# Substitutions in a nanobody directed at a DUF465 protein

An arginine, with a long aliphatic stem and a positively charged tip, sat among leucines and glutamates on a helical surface of the target, a bacterial DUF465 domain-containing protein. The binder was a 123-residue nanobody. All structures and changes in binding were computed, and none was measured.

Target sequence: MFSEYSTLVDQLKADDSQFLKLFNEHELLDKEIQKKERQPSSEFTSELKQLKKRKLELKEQLFDILKEQPAYKH

Starting nanobody: EVQLVESGGGLVQPGGSLRLSCAASGFIFSIYYMSWVRQAPGKGLEWVAVIWPYNDDTDYVDSVKGRFTISRDNAKKSLYLQMNSLRAEDTAVYYCARNKYALGYRRNAFDVRGQGTLVTVSS

Predicted starting complex, target first:
Amino acid sequence: MFSEYSTLVDQLKADDSQFLKLFNEHELLDKEIQKKERQPSSEFTSELKQLKKRKLELKEQLFDILKEQPAYKH
Amino acid sequence: EVQLVESGGGLVQPGGSLRLSCAASGFIFSIYYMSWVRQAPGKGLEWVAVIWPYNDDTDYVDSVKGRFTISRDNAKKSLYLQMNSLRAEDTAVYYCARNKYALGYRRNAFDVRGQGTLVTVSS
């Protein structure tokens, strides 16, 4: 996620505890989504949509933090 | 349908205690930040407390620290606010709210809010 900014992401994970928590939350959701995608789809269609929506919201928040860093290149 | 229903408000004397409850439905409760906010008569909304998903991290407005405790029960899809040492200035309608955004920058950026429960602290 954000592979073109990997150095900045690694720095933020080390230096900003709120960023780290949000990053880890995103990673946990990604794993939960992968797990649910292995199950019968009719049983989890609405739940899967909600998890994917939330994952996107977290990614957007991570990117907003990233864009505010002095080292961010537009 | 996403719903939040608050309960537990009432009239209490200064120094007393109340426990507010919020029943959530229609969404995956365990993955969202949840908050309590309040509105005193003639005032705007004030953020009171928030609880993180996945862990027990909490944060409070300074005026309630040490007196109020936010908690959650993901199995029951319920949010709680234990209010101790109540003061007249705590008189407000209290709302349960789901946070759309991560904490720190958008404490008042809620996408769902309940109808509220009235807490009156008076002699």

Residues were numbered sequentially along each chain, without an antibody numbering scheme. Each mutant was compared with its parent, the best design up to that point. The starting nanobody could not be placed reliably on the target.

## Y54->D

With Y54->D, the nanobody was predicted to grip the target worse. The substitution exchanged an aromatic ring in CDR2 for a short acidic side chain. Neither parent nor mutant had a dependable pose, so contacts could not explain the loss.

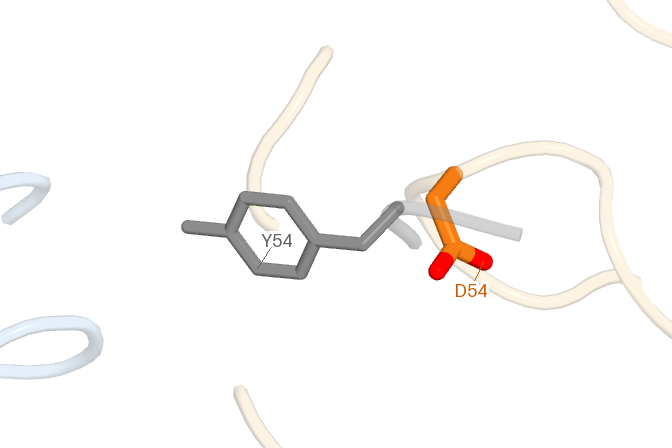
Y54->D is shown with the parent laid onto the mutant's pose, the old side chain gray and the new one orange; target residues, blue in other close-ups, are too distant to appear. These views use one predicted model apiece and draw its polar contacts as dashes; the discussion ignores those that don't recur across predictions.

## N99->E

Introducing N99->E lowered predicted binding. This CDR3 side chain became longer and negatively charged, but the complex remained too uncertain to show which property mattered.

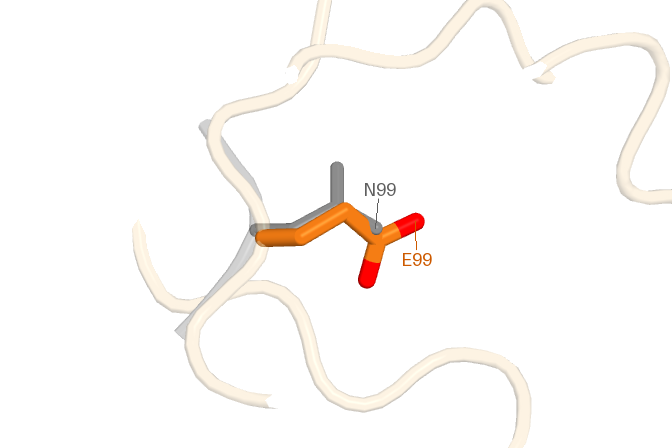
N99->E is shown with no target residue close enough to draw.

## I28->R + I31->L

What I28->R + I31->L did to modelled binding was reduce it. One CDR1 isoleucine became cationic, while the other stayed hydrophobic with different branching. The pose was again unresolved, and neither substitution could be blamed individually.

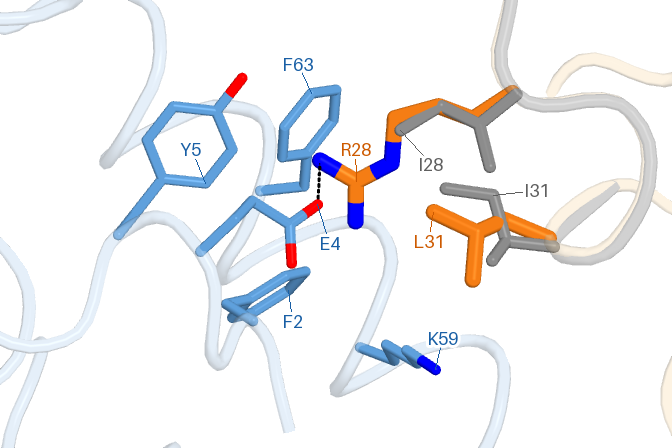
I28->R + I31->L is shown near target F2, E4, Y5, K59 and F63, with the parent laid onto the mutant's pose.

## P53->L + K100->E

When edited by P53->L + K100->E, the nanobody was expected to bind less strongly. The pair removed a backbone-restraining proline from CDR2 and reversed a charge in CDR3. No trustworthy contacts were available to explain the result.

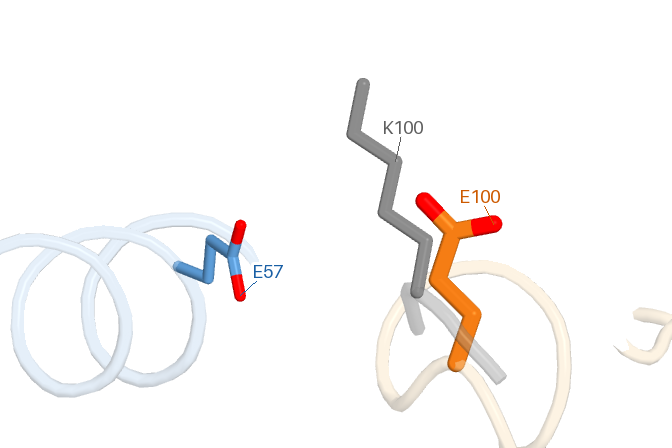
K100->E is shown beside target E57.

## I28->S

Once I28->S was made, computed binding decreased relative to the parent. A small polar residue replaced a hydrophobic one in CDR1, with no reliable pose to interpret. The starting sequence remained the parent.

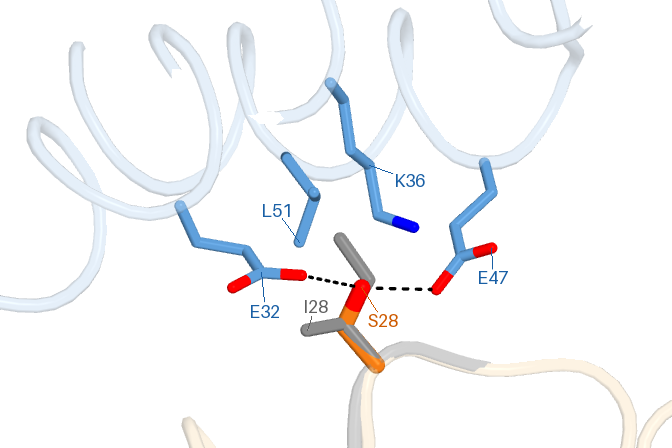
I28->S is shown near target E32, K36, E47 and L51, with the parent laid onto the mutant's pose.

## N99->Q

With N99->Q, the nanobody was predicted to grip the target better, and this mutant became the parent. A credible pose emerged, in which Q99 of CDR3 only grazed target R54. So little contact suggested an indirect effect, perhaps on loop shape. Glutamate, of similar length, had fared worse, which pointed to a preference for a side chain both longer than asparagine and neutral.

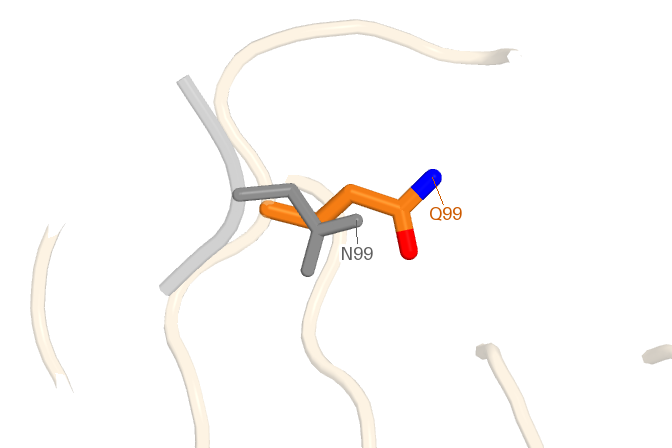
N99->Q is shown with no target residue near enough to include.

## Y101->F

Introducing Y101->F lowered modelled binding. In the parent, Y101 of CDR3 rested against target Q61, whereas the mutant could not be positioned with confidence. Because the ring was retained, the hydroxyl appeared to matter, although no hydrogen bond from it was identified.

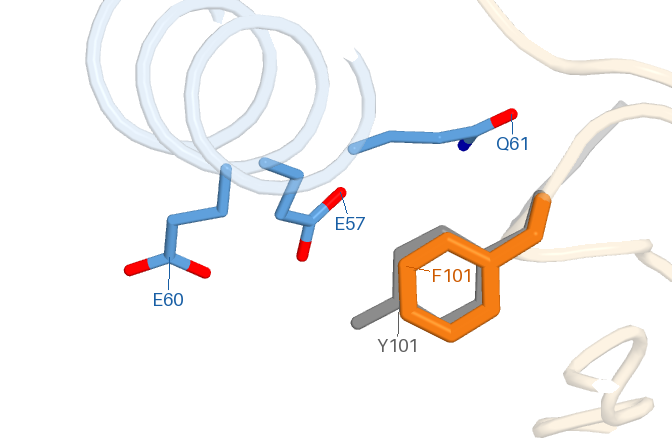
Y101->F is shown with target E57, E60 and Q61.

## A102->G

The effect of A102->G on predicted binding was to reduce it. The backbone of A102 in CDR3 had hydrogen-bonded to target Q61, and the mutant lacked a settled pose. Glycine could in principle make the same bond, so added loop flexibility was a possible cost in this parent.

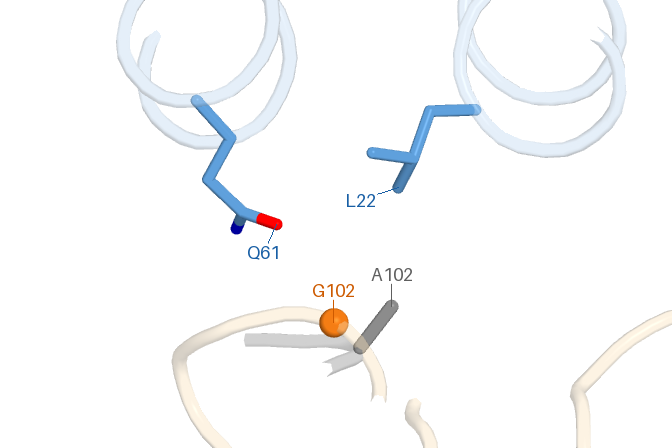
A102->G is shown with target L22 and Q61.

## R106->Y

When edited by R106->Y, the nanobody was expected to bind less strongly. R106 of CDR3 had formed a salt bridge with target D64, which neutral tyrosine could not reproduce. Losing that charge pair plausibly explained why the pose became uncertain.

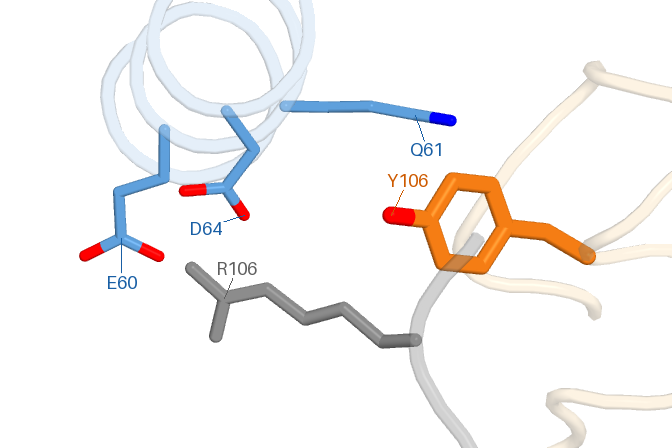
R106->Y is shown with target E60, Q61 and D64, with the mutant laid onto the parent's pose.

## I28->L + Y32->G

Once I28->L + Y32->G was introduced, computed binding decreased sharply. In the parent's CDR1, I28 lay against target E47, Q50 and L51 and hydrogen-bonded to Q50 through its backbone, while Y32 leaned on target R54. The mutant had no reliable placement. Removing the ring was the more drastic chemical change, but its effect could not be separated from that of the leucine.

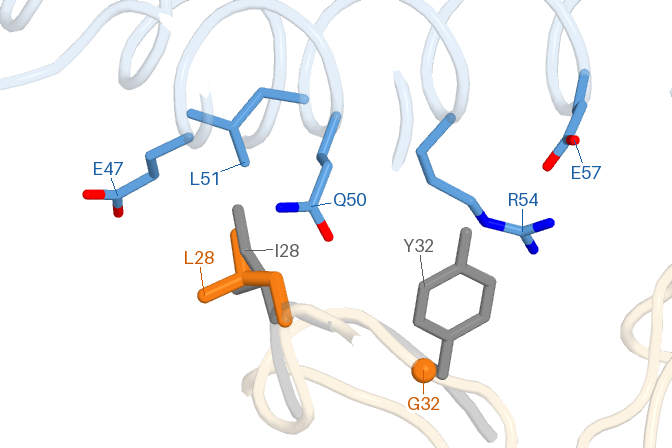
I28->L + Y32->G is shown with target E47, Q50, L51, R54 and E57.

## Y33->S + A102->G

With Y33->S + A102->G, the nanobody was predicted to grip the target better, and both substitutions were carried forward. Y33 of CDR1 had both pressed against and hydrogen-bonded to target E25; serine kept a hydrogen bond with much less bulk. In CDR3, G102 lost the backbone bond to target Q61 and merely brushed it.

Elsewhere, binder W52, P53 and Y54 gained packing against target L22, E25 and L29, respectively. The backbone bonds from binder I28 to target Q50 and from binder I31 to target R54 disappeared, as did the packing of binder K100 against target E57. Since A102->G alone had been unfavorable in the same parent, serine appeared responsible for the gain in this combination, possibly by letting CDR2 approach the target.

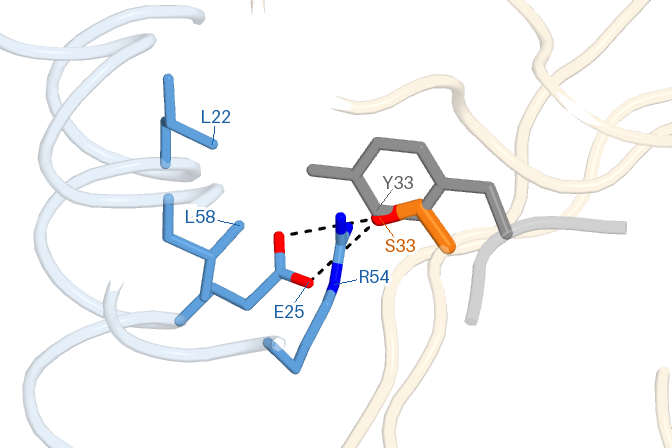
Y33->S is shown with target L22, E25, R54 and L58.

## Y32->R + D57->E

Introducing Y32->R + D57->E greatly lowered predicted binding. Y32 of CDR1 had contacted target R54, and D57 of CDR2 had contacted target K21; the mutant had no dependable pose. Position 57 kept its charge, whereas the new arginine might have repelled target R54, though this pair alone could not establish the cause.

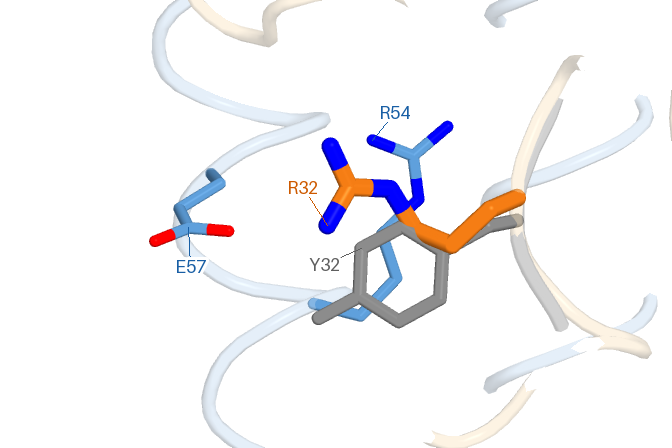
Y32->R is shown with target R54 and E57.

## I28->S in the later parent

What I28->S did to modelled binding in this parent was reduce it severely. I28 had nestled against target E47 and Q50, and with serine the pose became unresolved. Serine had also been unfavorable in the starting sequence, consistent with a need for nonpolar bulk against the aliphatic portions of these polar residues.

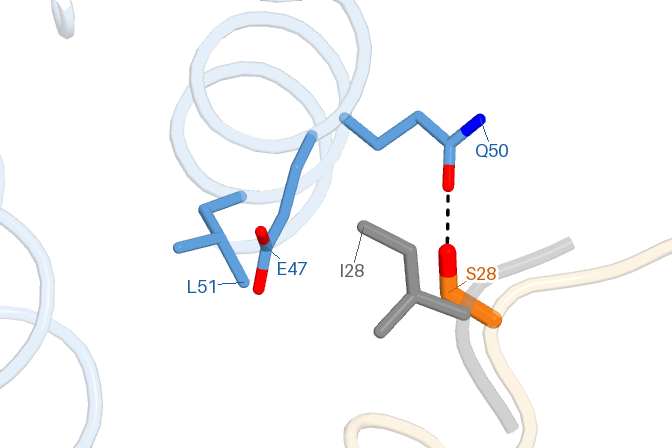
I28->S is shown with target E47, Q50 and L51.

## Y32->K

When edited by Y32->K, the nanobody was expected to bind far less strongly. The tyrosine had lain against target R54, and the mutant could not be placed reliably. An aromatic face suits an arginine neighbor, so lysine probably both removed useful packing and brought like charges together.

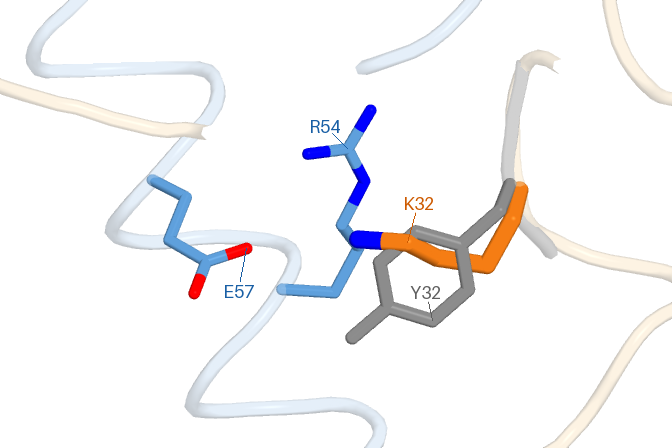
Y32->K is shown with target R54 and E57, with the mutant laid onto the parent's pose.

## W52->Y

Once W52->Y was made, computed binding stayed about level, and the parent was retained. W52 of CDR2 had touched target K21 and L22, while tyrosine reached only K21. The contact with L22 therefore seemed to offer little net benefit.

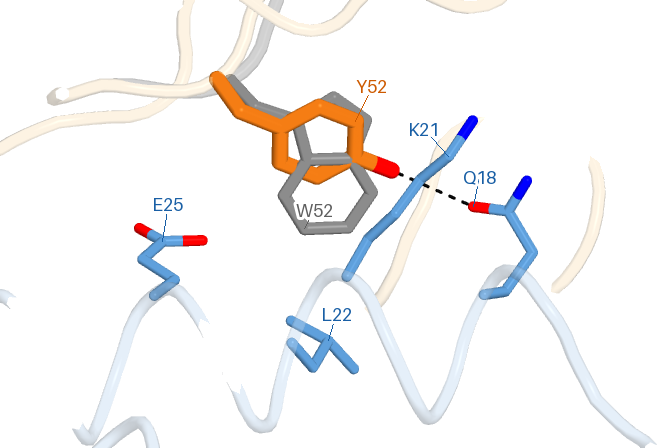
W52->Y is shown with target Q18, K21, L22 and E25.

## W52->G

With W52->G, the nanobody was predicted to grip the target far better, and this mutant became the parent. Glycine gave up the packing against target K21 and L22 and made no persistent contact itself. However, binder Y54 gained packing against target E25, and the backbones of binder Y101 and L103 formed hydrogen bonds to target R54 and E25, respectively. Hydrogen bonds were lost from binder S33 to target E25, from the binder K100 backbone to target Q61, and from binder Y105 to target D16.

As tryptophan and tyrosine had performed alike, either ring may have obstructed a more favorable seating of CDR2 and CDR3. The backbone freedom of glycine could also have contributed.

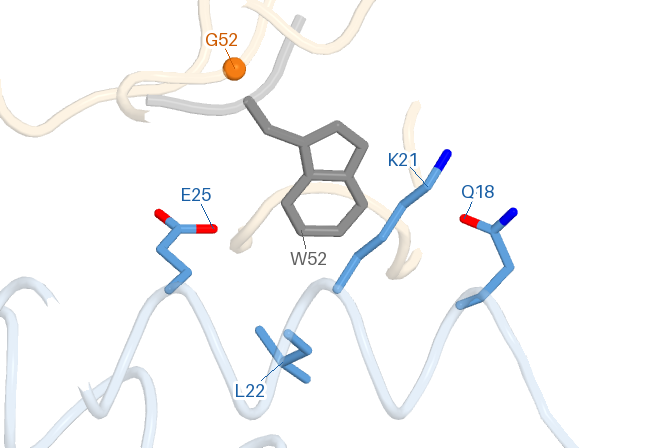
W52->G is shown with target Q18, K21, L22 and E25.

## P53->A

Introducing P53->A lowered modelled binding. P53 of CDR2 had fitted against target E25, which alanine scarcely reached. The proline ring probably supplied contact surface and may also have steadied the loop beside G52.

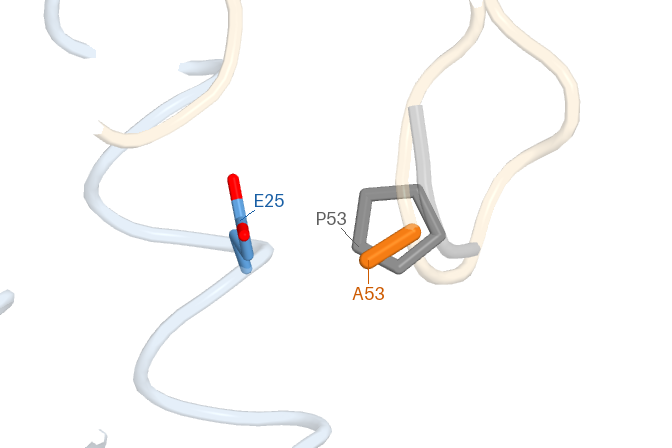
P53->A is shown beside target E25.

## Y101->T

The effect of Y101->T on predicted binding was a large reduction. Y101 had rested against target Q61 while its backbone bonded to target R54, and the mutant had no well-defined pose. Short, beta-branched threonine probably could not replace the ring's packing and may have distorted CDR3. Together with the earlier phenylalanine result, this suggested that both ring and hydroxyl were useful.

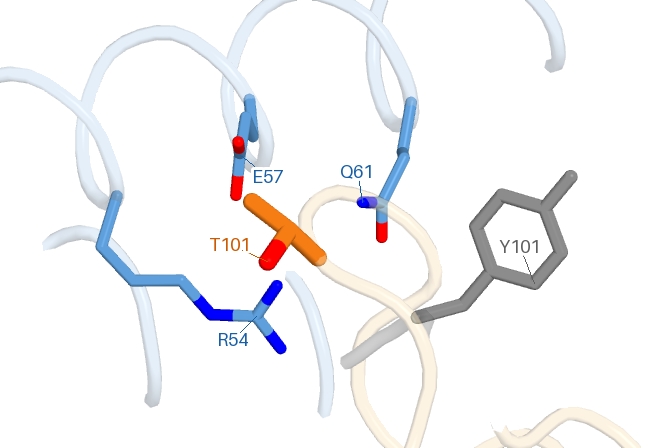
Y101->T is shown with target R54, E57 and Q61, with the mutant laid onto the parent's pose.

## S33->A

When edited by S33->A, the nanobody was expected to bind about as strongly, and the parent was kept. S33 by then only skimmed target E25, and alanine made no lasting contact. The hydroxyl appeared dispensable, its hydrogen bond having already gone with W52->G.

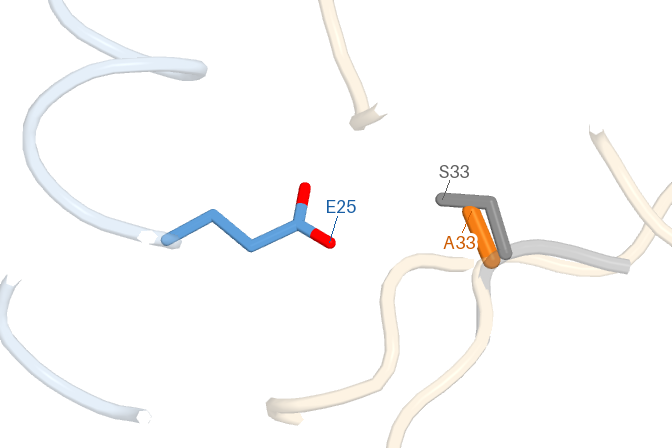
S33->A is shown beside target E25.

## Y33->S + W52->G + N99->Q + A102->G

The best design overall combined these four substitutions. It was predicted to bind far better than the starting nanobody, although its modelled interface was only moderately certain.

Final nanobody: EVQLVESGGGLVQPGGSLRLSCAASGFIFSIYSMSWVRQAPGKGLEWVAVIGPYNDDTDYVDSVKGRFTISRDNAKKSLYLQMNSLRAEDTAVYYCARQKYGLGYRRNAFDVRGQGTLVTVSS

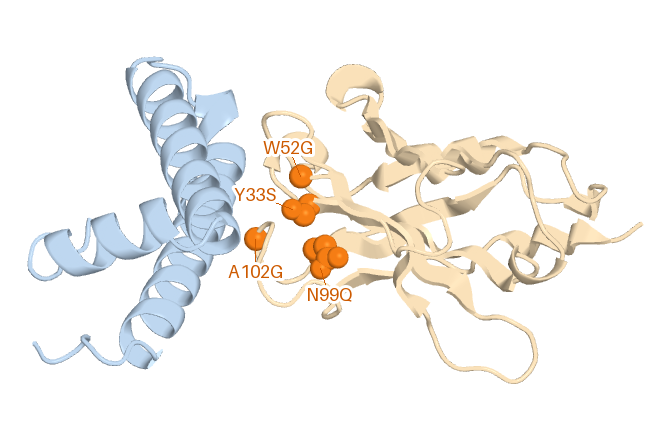
The final complex is shown with the target pale blue, the binder pale orange and the side chains that differ from the start as orange spheres.

## What the predictions favored

The predictions favored nonpolar and aromatic side chains laid along the target's helices, with target R54 held between CDR1 and CDR3. In CDR1, I28 covered target E47, Q50 and L51, I31 met target L51 and R54, and Y32 set its ring against R54. In CDR2, P53 fitted against target E25, while Y54 spanned target E25, L28 and L29 and hydrogen-bonded to target E32.

CDR3 contributed backbone hydrogen bonds from K100 and Y101 to target R54, from G102 to target Q61, and from L103 to target E25. Tyrosine was preferred at binder position 101, against target Q61. Binder Y105 lay on target L22, Q61 and I65, but was never varied.

Alongside these contacts, the predictions favored glutamine at binder position 99, glycine at 52 and a small residue at 33, all apparently acting indirectly. Glycine at 102 was accepted only together with Y33->S. The binder changes to avoid were a positive charge at 32, serine at 28, an aromatic ring at 52, alanine at 53 and replacement of Y101. Tyrosine in place of R106 was also disfavored, although the salt bridge to target D64 was not among the final contacts. Acidic residues at binder positions 54 and 99 were disfavored on weaker evidence, having been tested only without a reliable pose.